The target is a bacterial protein annotated as a dimethylmenaquinone methyltransferase, and the chain used here may be a single domain of it. The site is a mostly helical surface, with some loop, that brings the middle of the chain together with its C-terminal region.

Target sequence: MTPITERKAQLETRLAQLQDRLSQIEAELDSHEAKDWEEAATEREGDEVLEGMGLSGLQEIRMIEAALQRIAQGEYGFCAKCGAQIAEQRLDVLPFTPFCHSCAQ

The starting design is a 64-residue minibinder with three helices: GPPHFDLTAREKELFAAAMLMADRLEGKGISKEKALAIVRRTFRRKGYSEKDFEKFAAVYRAAN

Folding the sequences together gives this model.
């Protein structure tokens, strides 16, 4: 079972990575014409996988911020809909999720 | 008890996207096995290995 302090560190590390990626994209847009943006976007394979199969980088940032707030409030690890404890294997993959499997659309 | 998986940072990112996709499919009434079959085809199409899919599927089943 992963300690809450380790969950917090994982979420903070991932948040910083996503924010840095977005800052790099913004800096490239400031330094390039629009045509070069299409080429830079191809190098973001991770975001394309997430957007094609799941969650965009911006959506993930929002969910991580909310998860950090739940940690601060002592509510992390319990489903926001039904109150059930969220499975550890689910939190291992989706540490930002507020929902157990049943309540996650 | 439920199995524990050692996941790399790459695997966590990939499996997070795959789990969200499988959750959405099940939420639409698609069976777990059909949802996993759809994820498998998506992994193949995007160039991920069968080994990646098999590990994801084990994690997904254990997460329920």
């Amino acid at each position: 079972m992963t300690p809450i302090t380790e969950r917090k560190a994982q979420l903070e590390t991932r948040l910083a990575q996503l924010q840095d990626r977005l800052s790099q994209i913004e800096a490239e847009l400031d330094s390039h014409e629009a045509k070069d943006w299409e080429e830079a976007a191809t190098e973001r394979e991770g975001d394309e996988v997430l957007e094609g199969m799941g969650l965009s980088g911006l959506q993930e940032i929002r969910m991580i911020e909310a998860a950090l707030q739940r940690i601060a409030q002592g509510e992390y690890g319990f489903c926001a809909k039904c109150g059930a404890q969220i499975a550890e294997q689910r939190l291992d993959v989706l540490p930002f999720t507020p929902f157990c499997h049943s309540c996650a659309q | 008890g439920p199995p524990h998986f050692d996941l790399t940072a790459r695997e966590k990112e990939l499996f997070a996207a795959a789990m969200l996709m499988a959750d959405r499919l099940e939420g639409k009434g698609i069976s777990k096995e059909k949802a996993l079959a759809i994820v498998r085809r998506t992994f193949r199409r995007k160039g991920y290995s069968e080994k990646d899919f098999e590990k994801f599927a084990a994690v997904y089943r254990a997460a329920n």

In the starting complex, the binder's first helix lies across the target's Met53, Leu55, Val93 and Leu94, with salt bridges from binder Glu13 to target Arg14 and Arg21, and from binder Asp23 to target Arg90. The second helix also meets the target's Met53, while the two ends of the binder converge on target Gln89 and its C-terminal end reaches target His101. All the structures and changes in binding described here come from calculation, and none has been measured. Each mutant is made from the best design so far, the baseline, and compared with it.

The first replacement is lysine 12 to arginine, in the binder's first helix, where the lysine only grazes the target's Gln10, Asp92 and Val93. Predicted binding is weaker, so the lysine stays. Arginine keeps the positive charge and skims the same residues, and the contacts offer no explanation for the loss.

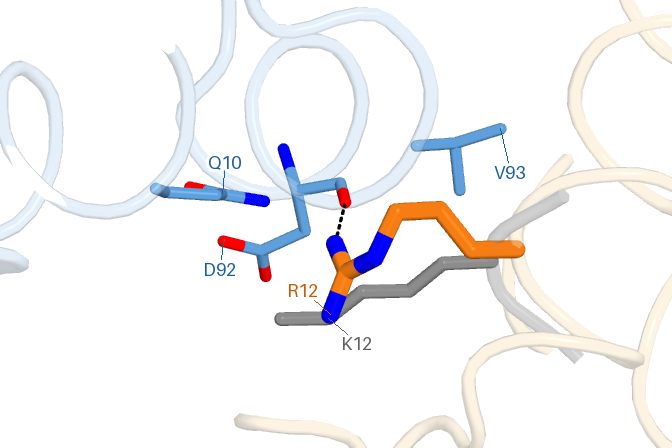
Lysine 12 to arginine, with the old side chain in gray, the new one in orange and the target's Gln10, Asp92 and Val93 in blue. Only one of the repeated predictions is pictured each time, with dashes for its possible hydrogen bonds; the text follows the consensus of the predictions, so the two can differ.

In the binder's N-terminal loop, phenylalanine 5 to leucine replaces a ring that rests against target Gln89. Predicted affinity falls sharply, and the mutant cannot be placed on the target with confidence. A flat aromatic face may suit the glutamine's planar amide, and steady this loop, in a way that a branched aliphatic side chain cannot.

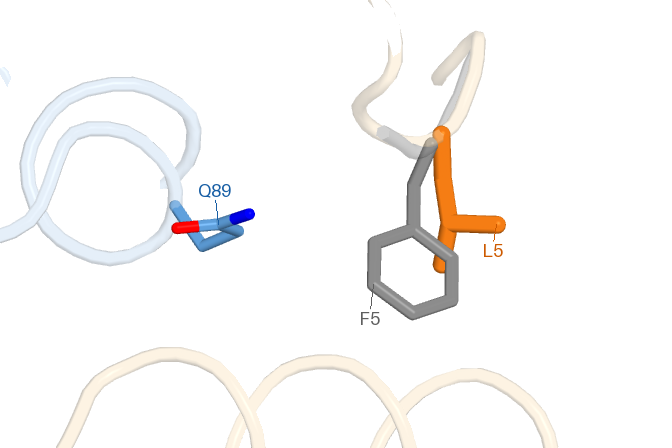
Phenylalanine 5 to leucine, beside the target's Gln89.

Arginine 24 to glutamine alters a first-helix residue that lies just within reach of the target's Met53 and Gly54. Predicted binding is essentially unchanged, and the arginine is retained. Glutamine finds no lasting contact, but in this complex the arginine apparently has little to lose.

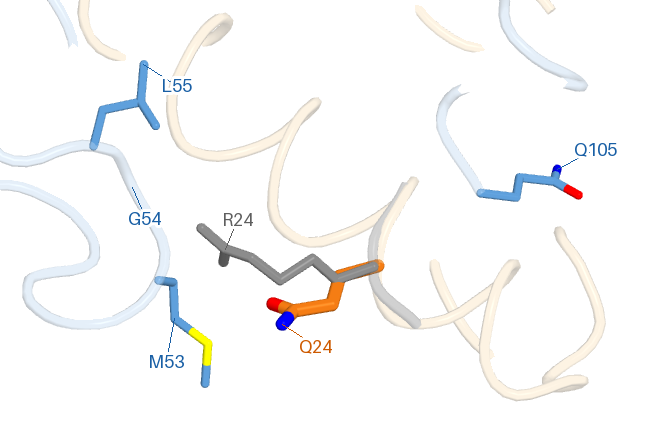
Arginine 24 to glutamine, with the target's Met53, Gly54, Leu55 and Gln105.

Glutamate 26 to lysine reverses the charge of a first-helix side chain that hydrogen bonds to target His101. This mutant is predicted to bind much more tightly and becomes the baseline. The lysine lies against His101 and hydrogen bonds to the target backbone at His101 and Ser102. Binder Asp23 also settles against the target's Ala104 and Gln105, while binder Tyr48 leaves target Val49. A likely reason for the gain is that lysine can donate hydrogen bonds to the carbonyl oxygens exposed at the end of a helix, where a carboxylate would be repelled.

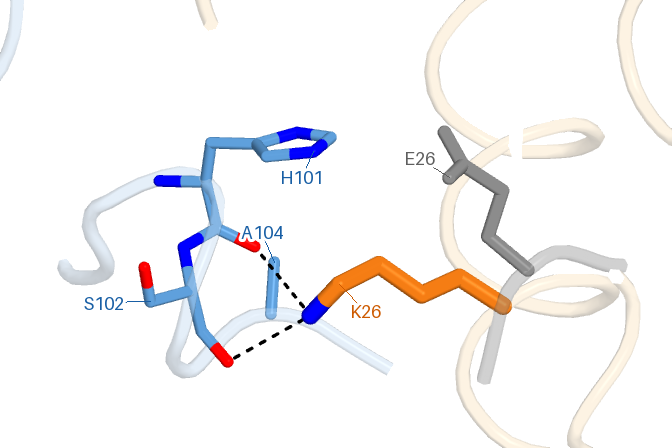
Glutamate 26 to lysine, alongside the target's His101, Ser102 and Ala104.

With Lys26 in place, phenylalanine 15 to glycine removes a first-helix side chain that sits against target Val93. The replacement is strongly disfavored by the calculation, and no reliable binding arrangement emerges. Glycine offers the valine no side chain and tends to loosen helices, so lost packing and a less stable helix could both contribute.

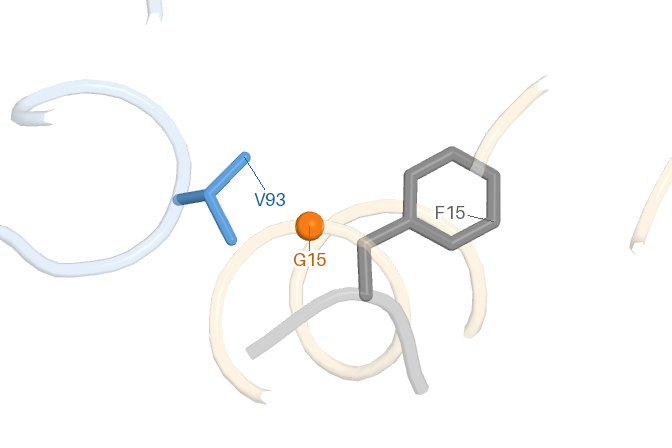
Phenylalanine 15 to glycine near target Val93, with the mutant laid onto the baseline's pose.

In the second helix, lysine 46 to tyrosine changes a residue that in this baseline brushes the target's Val49, Leu50 and Glu51. Predicted affinity stays about level, and the baseline stands. The tyrosine leans on Val49, and binder Glu13 and Leu20 pick up target Leu50 and Phe96 respectively, but binder Met19 loses target Arg90. These shifts may simply offset one another.

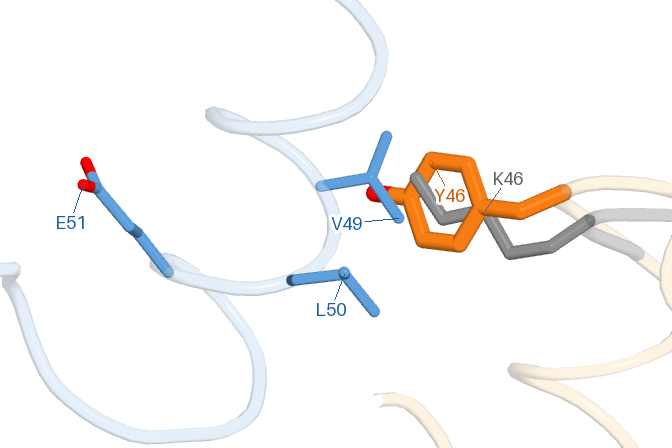
Lysine 46 to tyrosine, with the target's Val49, Leu50 and Glu51.

Tyrosine 60 to glutamine exchanges a third-helix ring that lies against target His101. The result is a far poorer predicted binder, whose position on the target is uncertain. The tyrosine probably gives the histidine a broad, rigid surface that a flexible amide cannot supply, though it may also support the binder's own fold.

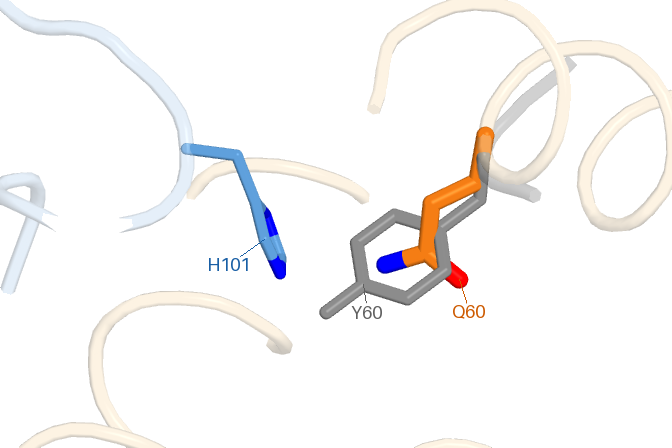
Tyrosine 60 to glutamine beside target His101, with the mutant superimposed on the baseline's pose.

Methionine 21 to histidine changes one of the first-helix residues covering target Met53. Predicted affinity rises, and His21 joins Lys26 in the baseline. The histidine covers the same methionine, so no new partner accounts for the gain. Methionine sulfur often interacts well with aromatic rings, which is one possible explanation.

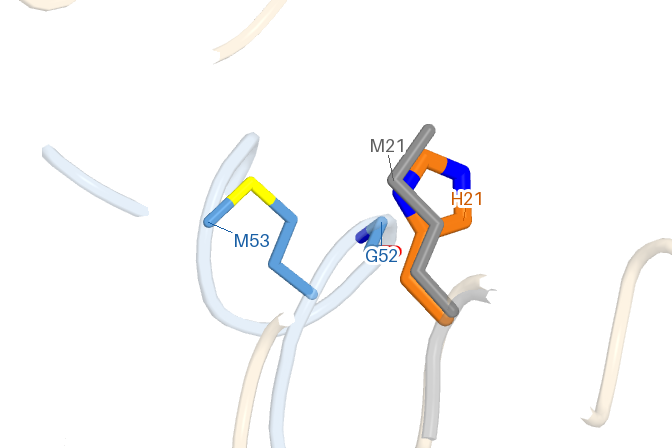
Methionine 21 to histidine, next to the target's Gly52 and Met53.

Arginine 24 to glutamine is now made in this baseline, where the arginine hydrogen bonds to the backbone of target Gly52 and rests against target Gln105. The mutant is predicted to bind more weakly, and the arginine stays. Glutamine loses the hydrogen bond and hardly reaches Gln105. A replacement that was neutral earlier seems to carry a cost now that the longer arginine is engaged with the target.

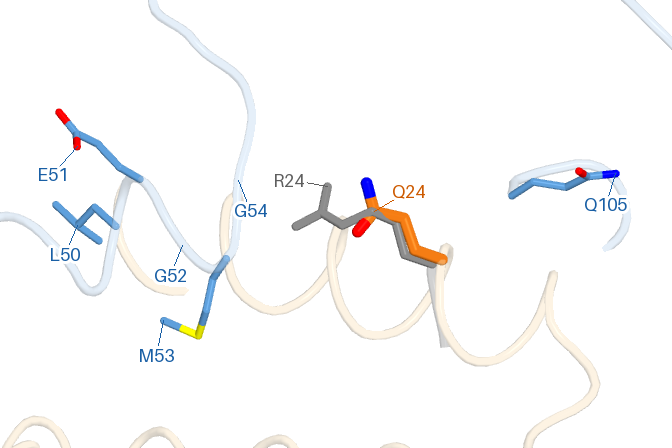
Arginine 24 to glutamine, with the target's Leu50 through Gly54 and Gln105.

At the binder's C terminus, asparagine 64 to glutamine lengthens a side chain that both lies against target His101 and hydrogen bonds to it. The replacement is favored by the calculation and is carried forward. Glutamine makes the same kinds of contact, while binder Phe43 and Lys46 draw away from target Met53 and Val49 respectively. The amide may sit more comfortably, but the contacts do not show why the mutant does better.

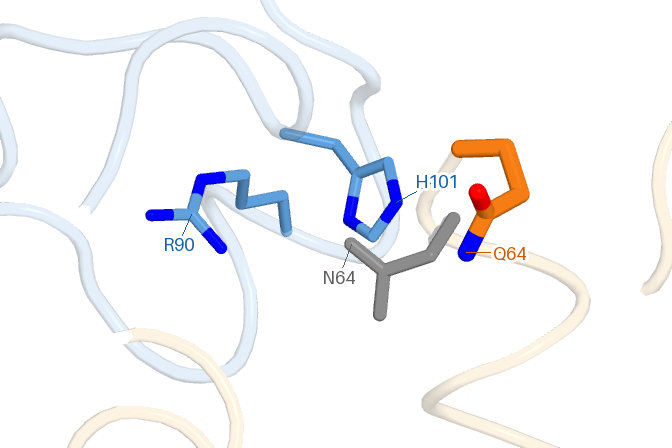
Asparagine 64 to glutamine, near the target's Arg90 and His101.

Leucine 7 to tryptophan puts a large ring in the N-terminal loop, where the leucine makes only glancing contact with target Val93. Predicted affinity falls. Tryptophan does settle on the valine, but binder Phe15 loses its own contact there, and the hydrogen bonds from the binder's Pro3 backbone to target Gln89 and from binder Gln64 to target His101 disappear. The ring appears to win its place by disturbing contacts that are worth more.

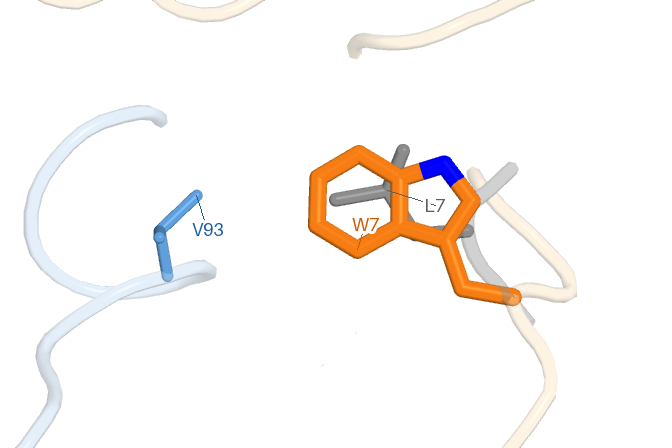
Leucine 7 to tryptophan, beside the target's Val93.

Lysine 12 to arginine returns in the present baseline, with the lysine at the fringe of the target's Asp92 and Val93. There is no appreciable change in predicted binding, and the lysine is kept. Arginine skims those residues and target Pro95, and binder Leu20 gains target Phe96. In neither background does arginine form a salt bridge with Asp92, which may be why it brings no benefit.

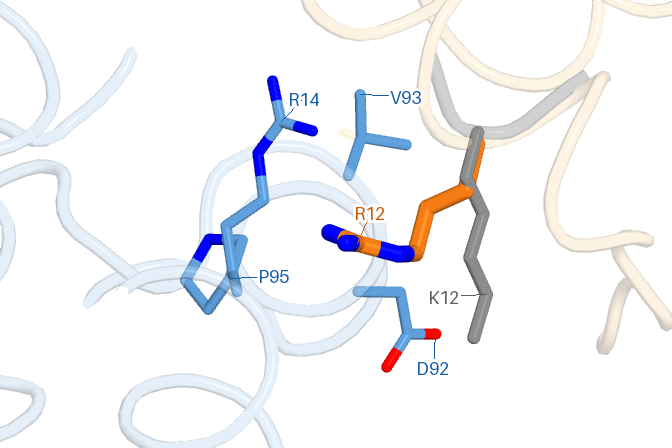
Lysine 12 to arginine, with the target's Arg14, Asp92, Val93 and Pro95.

Phenylalanine 15 to isoleucine swaps the ring against target Val93 for a branched aliphatic group. The mutant is predicted to bind about as tightly as the baseline and is not adopted. Isoleucine maintains the valine contact. Elsewhere, binder Phe43 regains target Met53, while binder Lys26 and Tyr60 no longer press against target His101. Set beside the glycine mutant, this suggests that position 15 needs hydrophobic bulk but need not be aromatic.

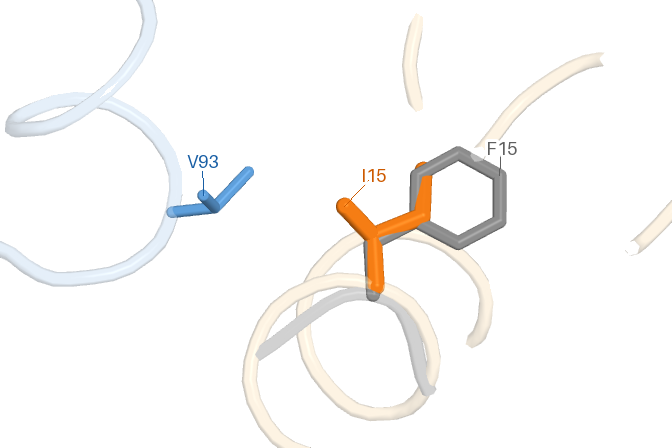
Phenylalanine 15 to isoleucine, next to the target's Val93.

In the third helix, alanine 62 to serine adds a hydroxyl to a methyl group that rests on target Gln89. Predicted affinity holds steady, so the alanine remains. Serine touches the glutamine only lightly, binder Arg24 recovers its hydrogen bond to the backbone of target Gly52, and binder Asp23 loses target Gln105. Either small side chain seems acceptable here.

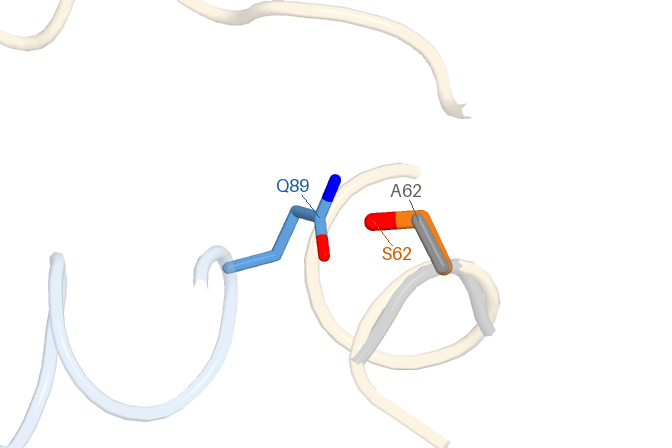
Alanine 62 to serine, beside the target's Gln89.

Glutamine 64 to serine shortens the binder's terminal residue, which lies along target His101 and hydrogen bonds to it. The calculation has no clear preference, and Gln64 stays. Serine remains against the histidine without the hydrogen bond. Since it matches glutamine, while asparagine makes that bond and does less well, neither the bond nor side-chain length explains the preferences at this position.

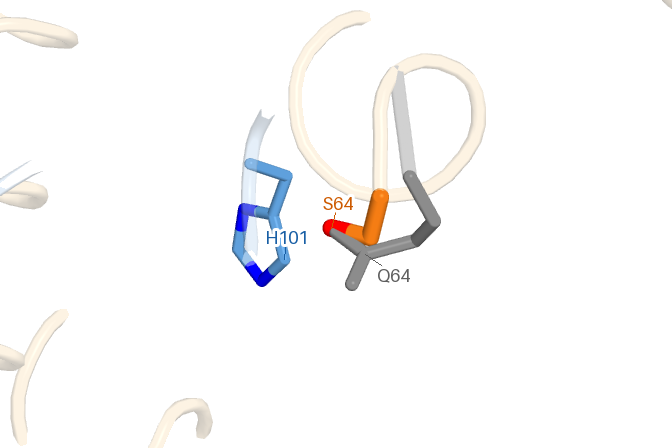
Glutamine 64 to serine, next to the target's His101.

Alanine 62 to tryptophan puts the largest side chain where the binder's methyl group meets target Gln89. This mutant is a poorer predicted binder. Tryptophan still lies against the glutamine and gains no new partner, so the contacts leave the loss unexplained. Given that alanine and serine are both tolerated, its bulk may be awkward to accommodate.

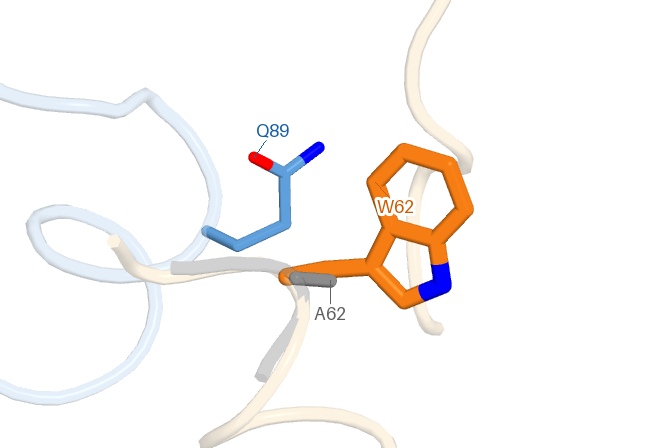
Alanine 62 to tryptophan, with the target's Gln89.

Alanine 18 to tyrosine enlarges a first-helix residue that only just reaches target Met53. Predicted binding is weaker. The tyrosine makes no persistent contact with the target, and binder Thr42 loses its hold on Met53. The ring may disturb how the first and second helices sit together around that methionine.

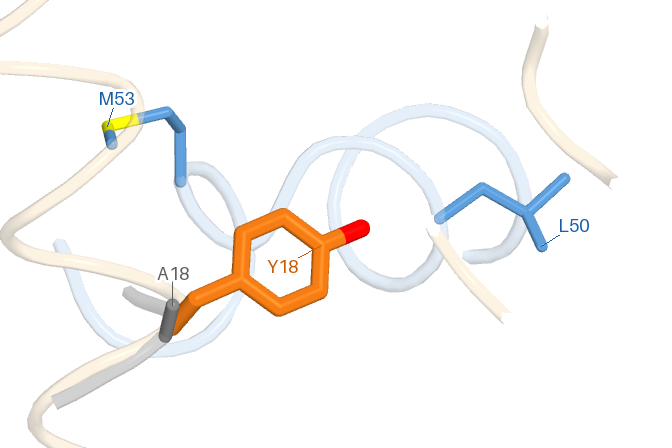
Alanine 18 to tyrosine, near the target's Leu50 and Met53.

Glutamate 13 to tryptophan replaces the first-helix carboxylate that forms a salt bridge with target Arg14. The replacement is disfavored by the calculation, and the glutamate is retained. Both the tryptophan and binder Tyr48 now lie against target Val49, but the salt bridge is gone. The added hydrophobic contact apparently does not repay the loss of the charge pair.

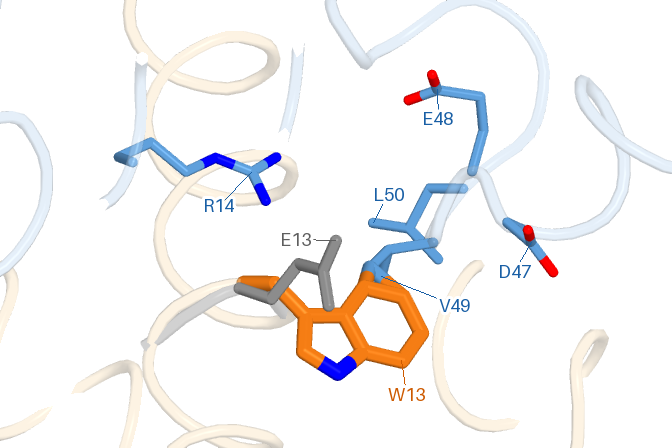
Glutamate 13 to tryptophan, with the target's Arg14, Asp47, Glu48, Val49 and Leu50.

The best design overall carries glutamate 26 to lysine, methionine 21 to histidine and asparagine 64 to glutamine. It is predicted to bind far more tightly than the starting design, and its interface is modelled with confidence.

Final sequence: GPPHFDLTAREKELFAAAMLHADRLKGKGISKEKALAIVRRTFRRKGYSEKDFEKFAAVYRAAQ

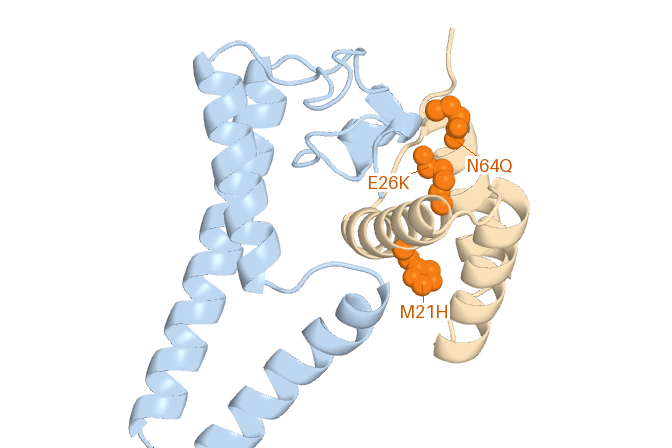
The whole final complex, with the target in pale blue, the binder in pale orange and the side chains that differ from the start as orange spheres.

What the predictions favor against this target is a helix with a hydrophobic face, flanked by well-placed polar groups. The binder's Phe15, Ala16, Met19 and Leu20 cover the patch formed by the target's Val93, Leu94, Gly54 and Leu55, and position 15 accepts isoleucine but not glycine. Target Met53 is surrounded by the binder's Ala17, His21, Thr42 and Lys46, with histidine preferred to methionine at 21. The rings of binder Phe5 on target Gln89 and binder Tyr60 on target His101 look especially important, although each is tested with only one alternative.

Among the polar positions, the largest predicted gain comes from lysine in place of glutamate at binder position 26, facing the target backbone at His101 and Ser102. Binder Arg24 is worth keeping once it reaches the target backbone around Gly52 and Met53. Binder Glu13 pairs with target Arg14, and binder Asp23, which is never varied, pairs with target Arg90. At binder position 64, glutamine is favored over asparagine, and serine does about as well as glutamine.

The predictions argue against stripping the rings from binder positions 5 and 60, and against adding bulk simply to enlarge the interface. Large aromatics at binder positions 7, 13, 18 and 62 all weaken predicted binding, and one at 46 brings no gain. Positions 18 and 62 are best left small, and any new contact has to be weighed against those it displaces.